User: The target is a MaoC family dehydratase from Pseudorhodobacter sp.

Target sequence: MTRLLPPGLHLYDALQPGDYFDTNTAQITAAMIRTFADLTGDRFDIHISDEGAQAHGFPAQVAHGLLVLSVIEGLKASAPVQLNSFASLGWTWQFMRPVLAGDTVQCRIALLNKRRAGPMSGLLTLQVTARNQHGHTVQQGETRLMVHGAVAGALMPATAFNV

Starting minibinder: MTELEKEKEKVKKLMKEEIRAILKDVSDYHDDKMAIAYAKSVAKFYREKAKGEFKKAVLEGAEEAIKEFKASR

Backbone model:
Amino acid sequence: MTRLLPPGLHLYDALQPGDYFDTNTAQITAAMIRTFADLTGDRFDIHISDEGAQAHGFPAQVAHGLLVLSVIEGLKASAPVQLNSFASLGWTWQFMRPVLAGDTVQCRIALLNKRRAGPMSGLLTLQVTARNQHGHTVQQGETRLMVHGAVAGALMPATAFNV
Amino acid sequence: MTELEKEKEKVKKLMKEEIRAILKDVSDYHDDKMAIAYAKSVAKFYREKAKGEFKKAVLEGAEEAIKEFKASR
Repeated sequence: MTRLLPPGLHLYDALQPGDYFDTNTAQITAAMIRTFADLTGDRFDIHISDEGAQAHGFPAQVAHGLLVLSVIEGLKASAPVQLNSFASLGWTWQFMRPVLAGDTVQCRIALLNKRRAGPMSGLLTLQVTARNQHGHTVQQGETRLMVHGAVAGALMPATAFNV
Repeated sequence: MTELEKEKEKVKKLMKEEIRAILKDVSDYHDDKMAIAYAKSVAKFYREKAKGEFKKAVLEGAEEAIKEFKASR
């Protein structure tokens, strides 16, 4: 009951629970962690250096959990599969394992539930699972999006719209 | 009414229904000001897709739904 979505745009009406896709891979670099620390002011020792992280029992510099989630949003936005969303309704999110400088992340995004909203739109609940280069789940959760449905079809007058 | 006017009225009604539903669902997660902003953005999206003579019908349908929403709050 699971289906890998082919690259491209998939509108509400073409989706079903169990559909999934994978994002591209991103590397989390020391430079990104440093930039995020500067951006946010979160300079807790584990994020600043290998020495700071090791003093707290981590093997190397640790990425901020929220940096990784921010990169995950970018991976979703640039994914080969696009859902044509127009409203983000939020995230429920968990940090499972540390992400270290140099690690890579890639997400699997699966449709858990869909519900029609208006005649030409719906609400999707997506499960997002981020894994590192070793296949370990590092972060996971759900996001809700409002997405467009079919622009042309029984509900949209073709004489009135460019499709 | 002409066939063109009938089609404009269908587009207006369809947009009103669409925006009404969006406002209902988005307002469960965002305040009313933000829900209206999303609704206006969706209206603009469909206005850009509408052929020239239907663009007004799109905006009128959306504006009616937004007016109803404001009055209900």

Reply: All structures and binding outcomes here are computational predictions, and none has been measured.

User: What does E18G do? The binder's Glu18 lies against the target's Gly118, Pro119 and Met120, with hydrogen bonds to the Met120 backbone and Ser121.

Reply: Predicted binding is weaker, so the starting design remains the reference. Gly18 only grazes that target loop. Without a side chain it loses both hydrogen bonds, which probably help anchor the binder's first helix.

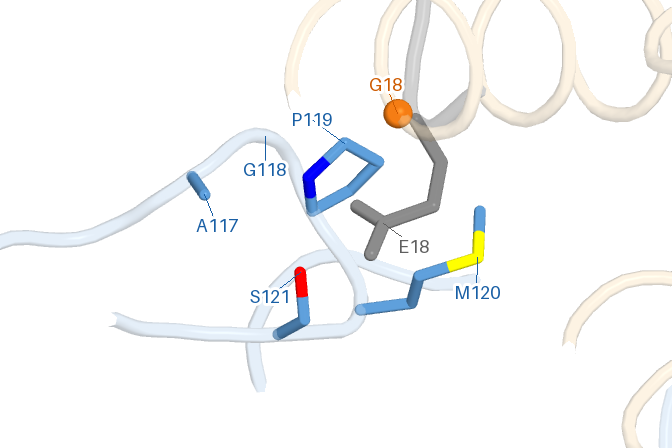
E18G beside target residues Ala117 to Ser121, with the old side chain gray, the new one orange and the target's residues blue. Only one of the repeated predictions is pictured each time, with dashes for its possible hydrogen bonds; the text goes by what most predictions agree on, which may be fewer bonds.

User: And A21N+H30A? The binder's Ala21 brushes the target's Ala117 and Gly118, while His30 hydrogen-bonds to the backbone of the target's Ser88.

Reply: This variant is far inferior by the score and is dropped. It has no reliable modelled placement. Asparagine might crowd a tight spot, and alanine cannot make the histidine's bond, but the effects are inseparable here.

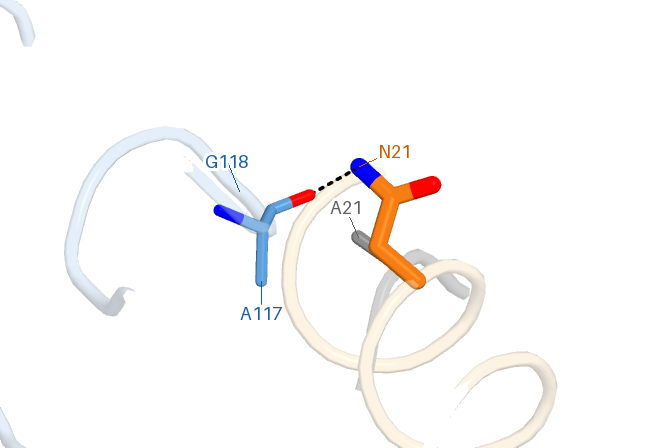
A21N near the target's Ala117 and Gly118.

User: What about K49L? Lys49, in the binder's second helix, shares a backbone hydrogen bond with the target's Asn162.

Reply: Predicted binding is stronger, and this becomes the reference. Leu49 keeps that bond, and the binder's Val11 picks up the target's Pro157. Leucine may steady the helix end beside the target's largely nonpolar tail, though its own contacts don't explain the gain.

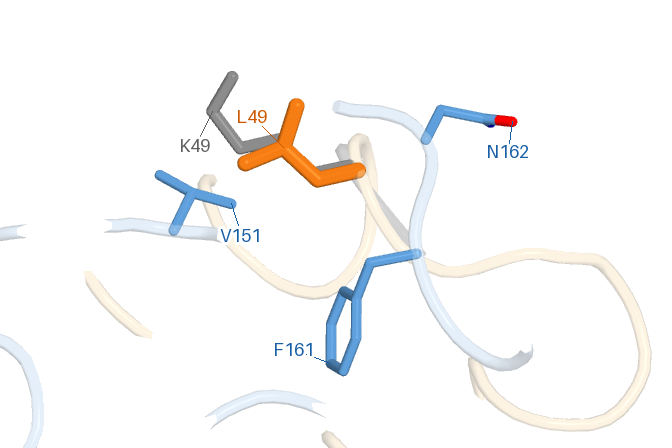
K49L with the target's Val151, Phe161 and Asn162.

User: How does E7Q+A50G fare? The binder's Glu7 skims the target's Pro157 and Thr159, and Ala50 rests on the target's Phe161.

Reply: The score is about level, so the reference stays. Gln7 settles against Pro157, while Gly50 has no lasting contact. Small gains and losses along the target's tail may cancel.

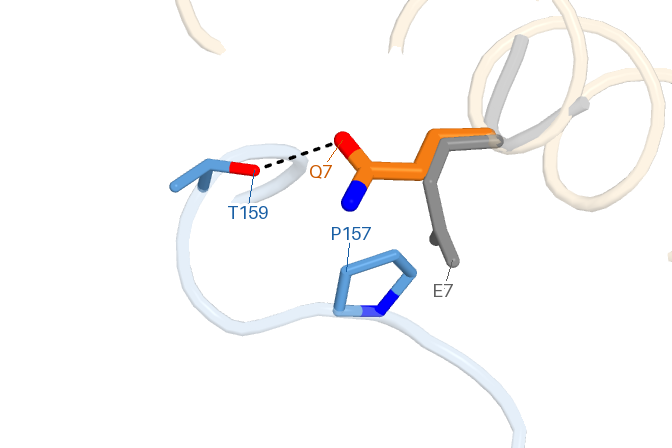
E7Q near the target's Pro157 and Thr159.

User: Next is F45T+K51R. The binder's Phe45 leans on the target's His148. Its Lys51 runs along target residues Thr159 to Asn162 and hydrogen-bonds to the Ala158 and Ala160 backbones.

Reply: Predicted binding is essentially unchanged, and neither substitution is kept. Thr45 loses His148, while Arg51 keeps the Ala160 bond and lies against the target's Pro157 and Thr159. An aromatic ring at 45 seems dispensable.

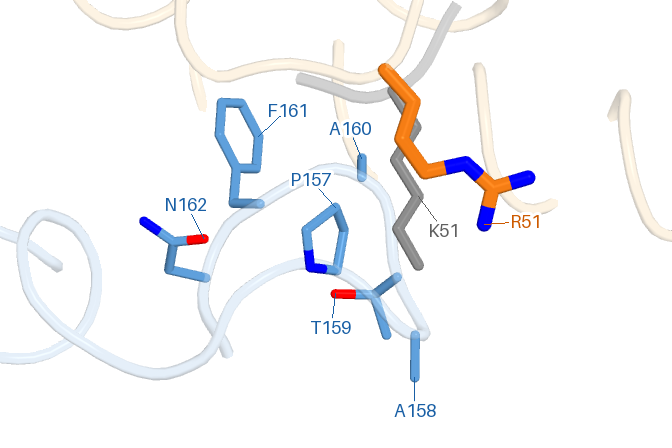
K51R along target residues Pro157 to Asn162.

User: What happens with A21G+A50V? The binder's Ala21 is just within reach of the target's Ala117 and Gly118, and Ala50 sits on the target's Phe161.

Reply: Predicted binding is much stronger, and both enter the reference. Gly21 still only grazes its neighbors. Val50 now meets the target's Leu155, as does the binder's Val11, and the binder's Leu14 and Val26 gain the target's Ala152 and Leu89, respectively. Valine may organize a hydrophobic cluster around Leu155 while glycine lets the helix sit closer, but neither can be credited alone.

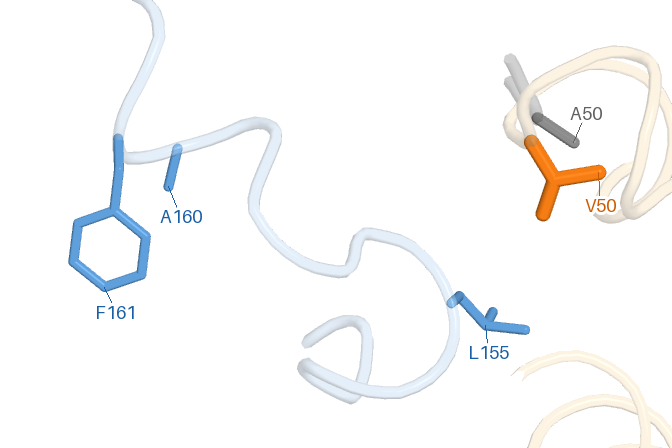
A50V with the target's Leu155, Ala160 and Phe161.

User: And M15K+F54M? The binder's Met15 lightly touches the target's Met120 and Leu155, and Phe54 rests against the target's Pro157.

Reply: Predicted binding is much weaker, with no trustworthy model of the complex, so the reference holds. Lysine may bring a charge into the hydrophobic cluster, and losing the ring at 54 could contribute.

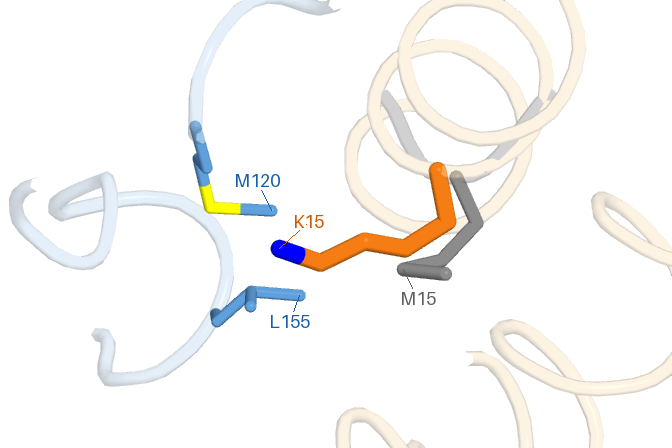
M15K, overlaid on the reference's pose, near the target's Met120 and Leu155.

User: What of V26K+Y38F? The binder's Val26 contacts the target's Leu89 and Met146, and Tyr38 contacts the target's Ala87.

Reply: The pair is far inferior by the score and is discarded. No dependable pose emerges, so any reason is tentative. A long, charged lysine probably suits that nonpolar patch poorly, though the missing tyrosine hydroxyl may also matter.

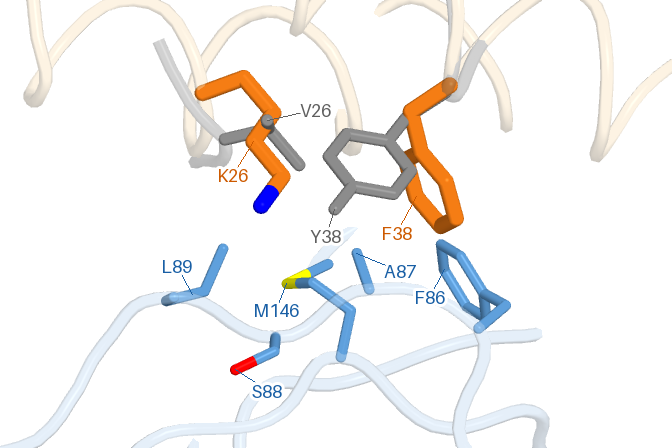
V26K+Y38F, overlaid on the reference's pose, with target residues Phe86 to Leu89 and Met146.

User: How about E18D+K51Y? The binder's Glu18 hydrogen-bonds to the target's Met120 backbone and Ser121, while Lys51 now only skims the target's Pro157 and Thr159.

Reply: The reference stays, because predicted binding is weaker. Asp18 keeps both bonds and adds one to the Ser121 backbone, but no longer lies against the target's Gly118. Tyr51 finds no stable partner. The contacts don't settle which substitution is responsible.

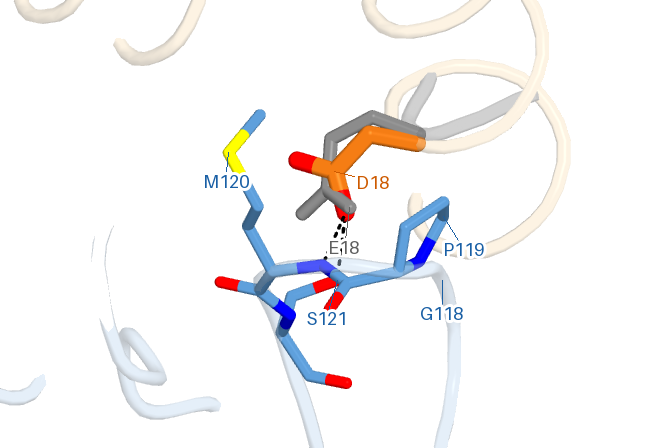
E18D beside target residues Gly118 to Ser121.

User: What does Y29E+F45L give? The binder's Tyr29 lies across the target's Leu89 and Arg144, and Phe45 is against the target's His148.

Reply: It gives much weaker predicted binding and no reliable pose, so it is set aside. Glutamate could in principle pair with Arg144, but cannot cover Leu89 as a ring does. Since threonine was tolerated at 45, losing Tyr29 is the likelier cause.

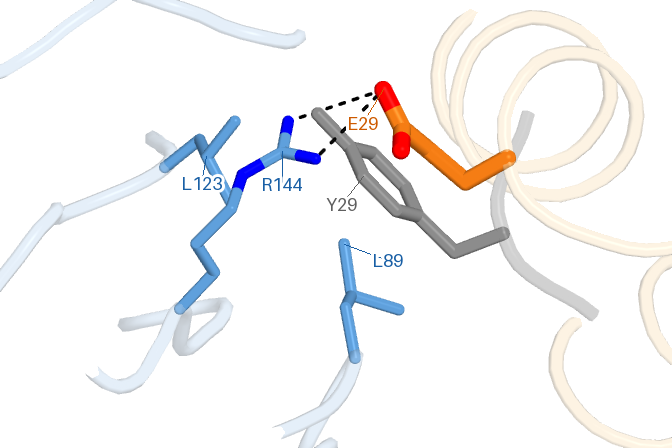
Y29E with the target's Leu89, Leu123 and Arg144.

User: And Y46I+F54Y? The binder's Tyr46 touches the target's Met120 and Leu155 and hydrogen-bonds to the Met120 backbone. Phe54 touches the target's Pro157.

Reply: By the score this is far inferior, and the reference is unchanged. Ile46 scarcely reaches Met120, Tyr54 shifts to the target's Thr159 and Ala160, and the binder's Val11 loses Leu155. The shorter, branched isoleucine probably leaves a gap in the cluster, although Tyr54 may share the blame.

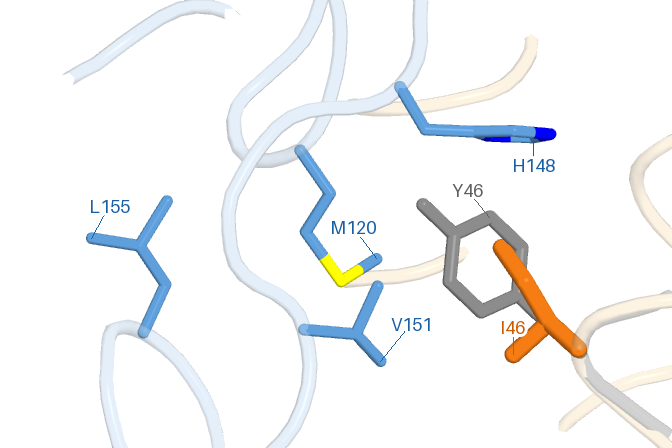
Y46I among the target's Met120, His148, Val151 and Leu155.

User: What about D25V+F45K? The binder's Asp25 forms a salt bridge with the target's Arg115 and touches its Met146, while Phe45 leans on the target's His148.

Reply: Predicted binding is stronger, making this the reference. Val25 nestles against the target's Ala117, Leu123 and Met146, and the binder's Asp28 takes over the salt bridge. Lys45 stays against His148 and adds a hydrogen bond to it, though the binder's Tyr46 loses its own bond. Covering the nonpolar patch while keeping Arg115 paired plausibly helps, as may the lysine.

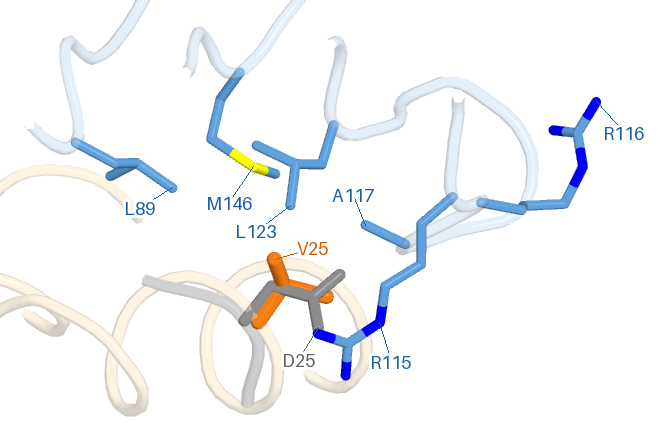
D25V with the target's Arg115, Ala117, Leu123 and Met146.

User: Then K45L+Y46F? The binder's Lys45 touches and hydrogen-bonds to the target's His148, and Tyr46 lies against the target's Met120 and Leu155.

Reply: This is inferior by the score and is not kept. Leu45 and Phe46 retain the same neighbors, but the bond to His148 is gone. That may explain the drop, or the tyrosine hydroxyl may matter in a way the contacts don't show.

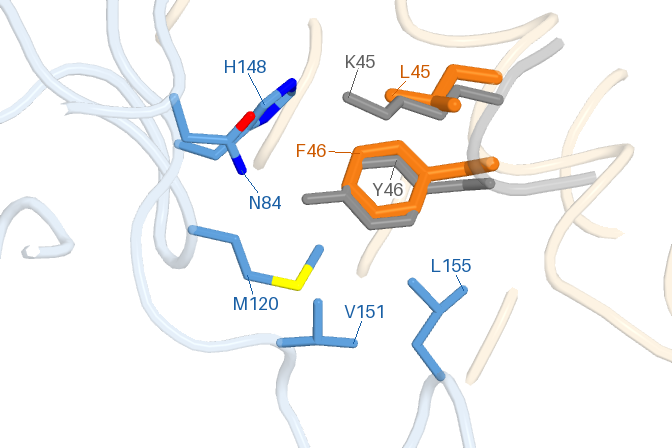
K45L+Y46F near the target's Met120, His148 and Leu155.

User: How does V25I+H30Q compare? The binder's Val25 sits on the target's Ala117, Leu123 and Met146. Its His30 touches the target's Leu89 and hydrogen-bonds to the Ser88 backbone.

Reply: There is little to separate them by the score, so the reference stands. Ile25 covers the same patch and reaches the target's Arg115, while Gln30 reproduces the histidine's contacts. Both appear to be equivalent replacements.

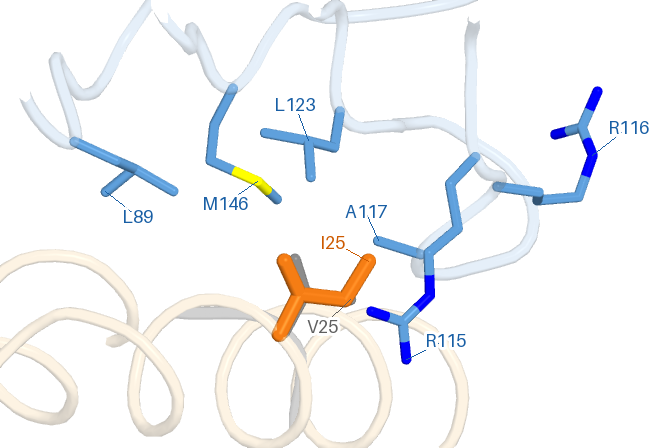
V25I with the target's Arg115, Ala117, Leu123 and Met146.

User: And H30S+K51L? The binder's His30 contacts the target's Ser88 and Leu89, and Lys51 rests on the target's Thr159.

Reply: The variant is superior by the score and becomes the reference. Leu51 lies against the target's Ala158 and Thr159 and forms a backbone hydrogen bond with Ala158. Ser30 gives up the Ser88 bond and only brushes Leu89, so that bond looks dispensable. A better grip on the tail is the likelier benefit, though the pair changed together.

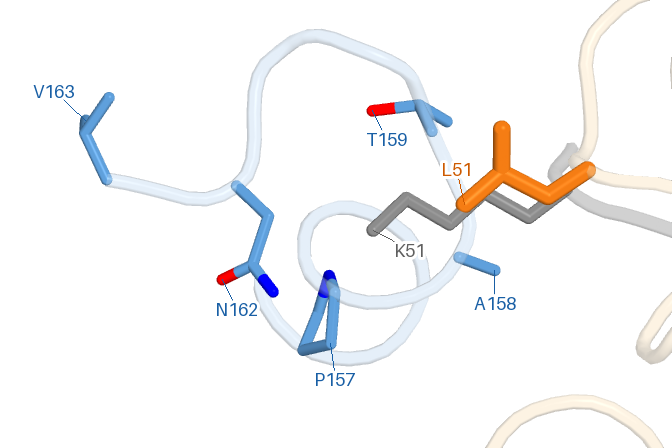
K51L near the target's Pro157, Ala158 and Thr159.

User: What comes of E18D+D28E? The binder's Glu18 hydrogen-bonds to the target's Met120 and Ser121, and Asp28 pairs with the target's Arg115.

Reply: Predicted binding hardly moves, and the reference is retained. Asp18 keeps the hydrogen bonds and Glu28 keeps the salt bridge, although the binder's Lys24 now sits near the like-charged Arg115. Either acid seems workable at both positions, which hints that Tyr51 was the liability in E18D+K51Y.

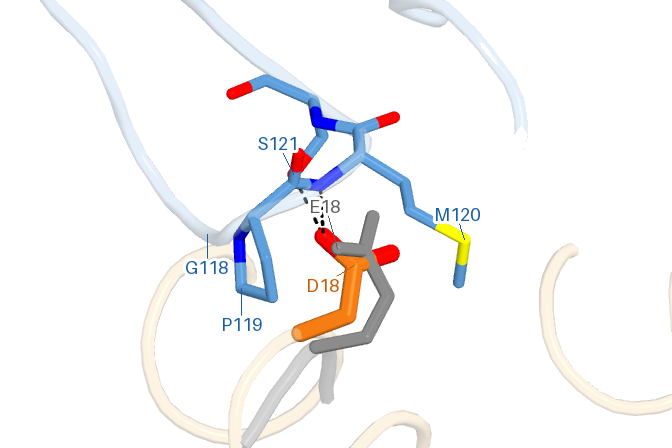
E18D beside the target's Gly118, Pro119, Met120 and Ser121.

User: What about E7T+F54A? The binder's Glu7 grazes the target's Pro157, and Phe54 touches the target's Ala158.

Reply: Predicted binding is about the same, so neither is adopted. Thr7 and Ala54 make no steady contact, and the binder's Leu51 no longer leans on Ala158. Both positions look peripheral, which points toward Lys15 and Ile46 in the earlier variants that also changed Phe54.

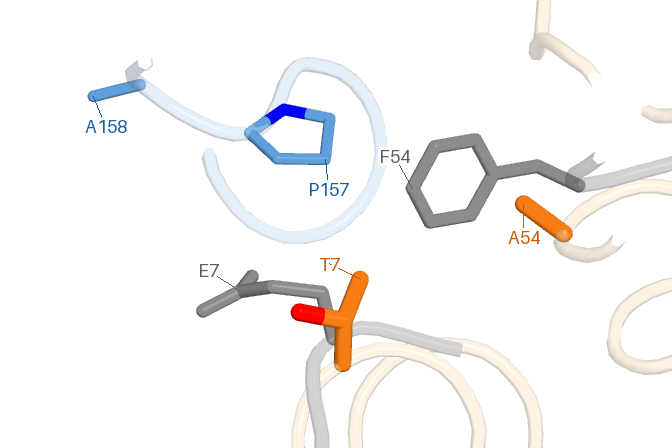
E7T+F54A near the target's Pro157 and Ala158.

User: And V25D+L51M? The binder's Val25 contacts the target's Arg115, Ala117, Leu123 and Met146. Its Leu51 contacts the target's Ala158 and Thr159, with a backbone bond to Ala158.

Reply: Predicted binding is weaker, and the reference stays. Asp25 forms a salt bridge with Arg115 but loses Leu123, while Met51 keeps the backbone bond and moves onto the target's Phe161. The salt bridge probably doesn't repay placing a charge on a nonpolar patch, though methionine may contribute.

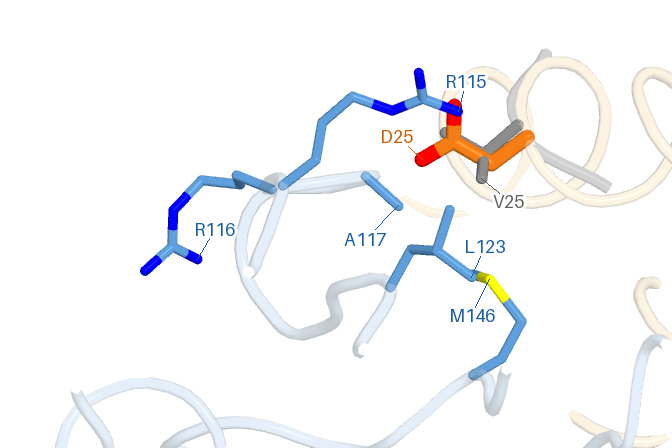
V25D with the target's Arg115, Ala117, Leu123 and Met146.

User: Which design is best overall, and what does this target want?

Reply: The best carries A21G+D25V+H30S+F45K+K49L+A50V+K51L. It is far superior to the start by the score, with a confidently modelled interface.

Final sequence: MTELEKEKEKVKKLMKEEIRGILKVVSDYSDDKMAIAYAKSVAKKYRELVLGEFKKAVLEGAEEAIKEFKASR

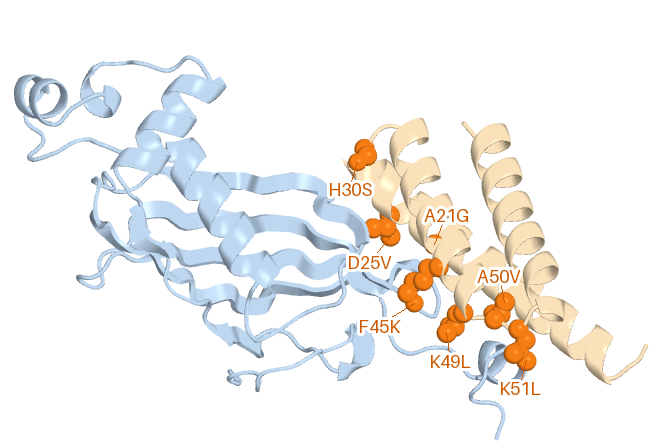
The final complex, with the target pale blue, the binder pale orange and side chains that differ from the start as orange spheres.

The predictions favor two hydrophobic clusters. In one, the binder's Val11, Leu14, Tyr46 and Val50 surround the target's Leu155 and neighboring Met120, with Leu49 and Leu51 holding the tail. In the other, valine or isoleucine at binder position 25, with Val26 and Tyr29, covers the target's Leu89, Leu123 and Met146.

Around these, they favor an acid at binder position 18 for the target's Met120 backbone and Ser121, another at 28 for the target's Arg115, lysine at 45 for the target's His148, and a very small residue at 21. Binder positions 7, 30 and 54 appear more forgiving.

They disfavor glycine at binder position 18. On evidence from paired substitutions, they also disfavor charges at 15, 25, 26 or 29, asparagine at 21, tyrosine at 51, and giving up the tyrosine at 46.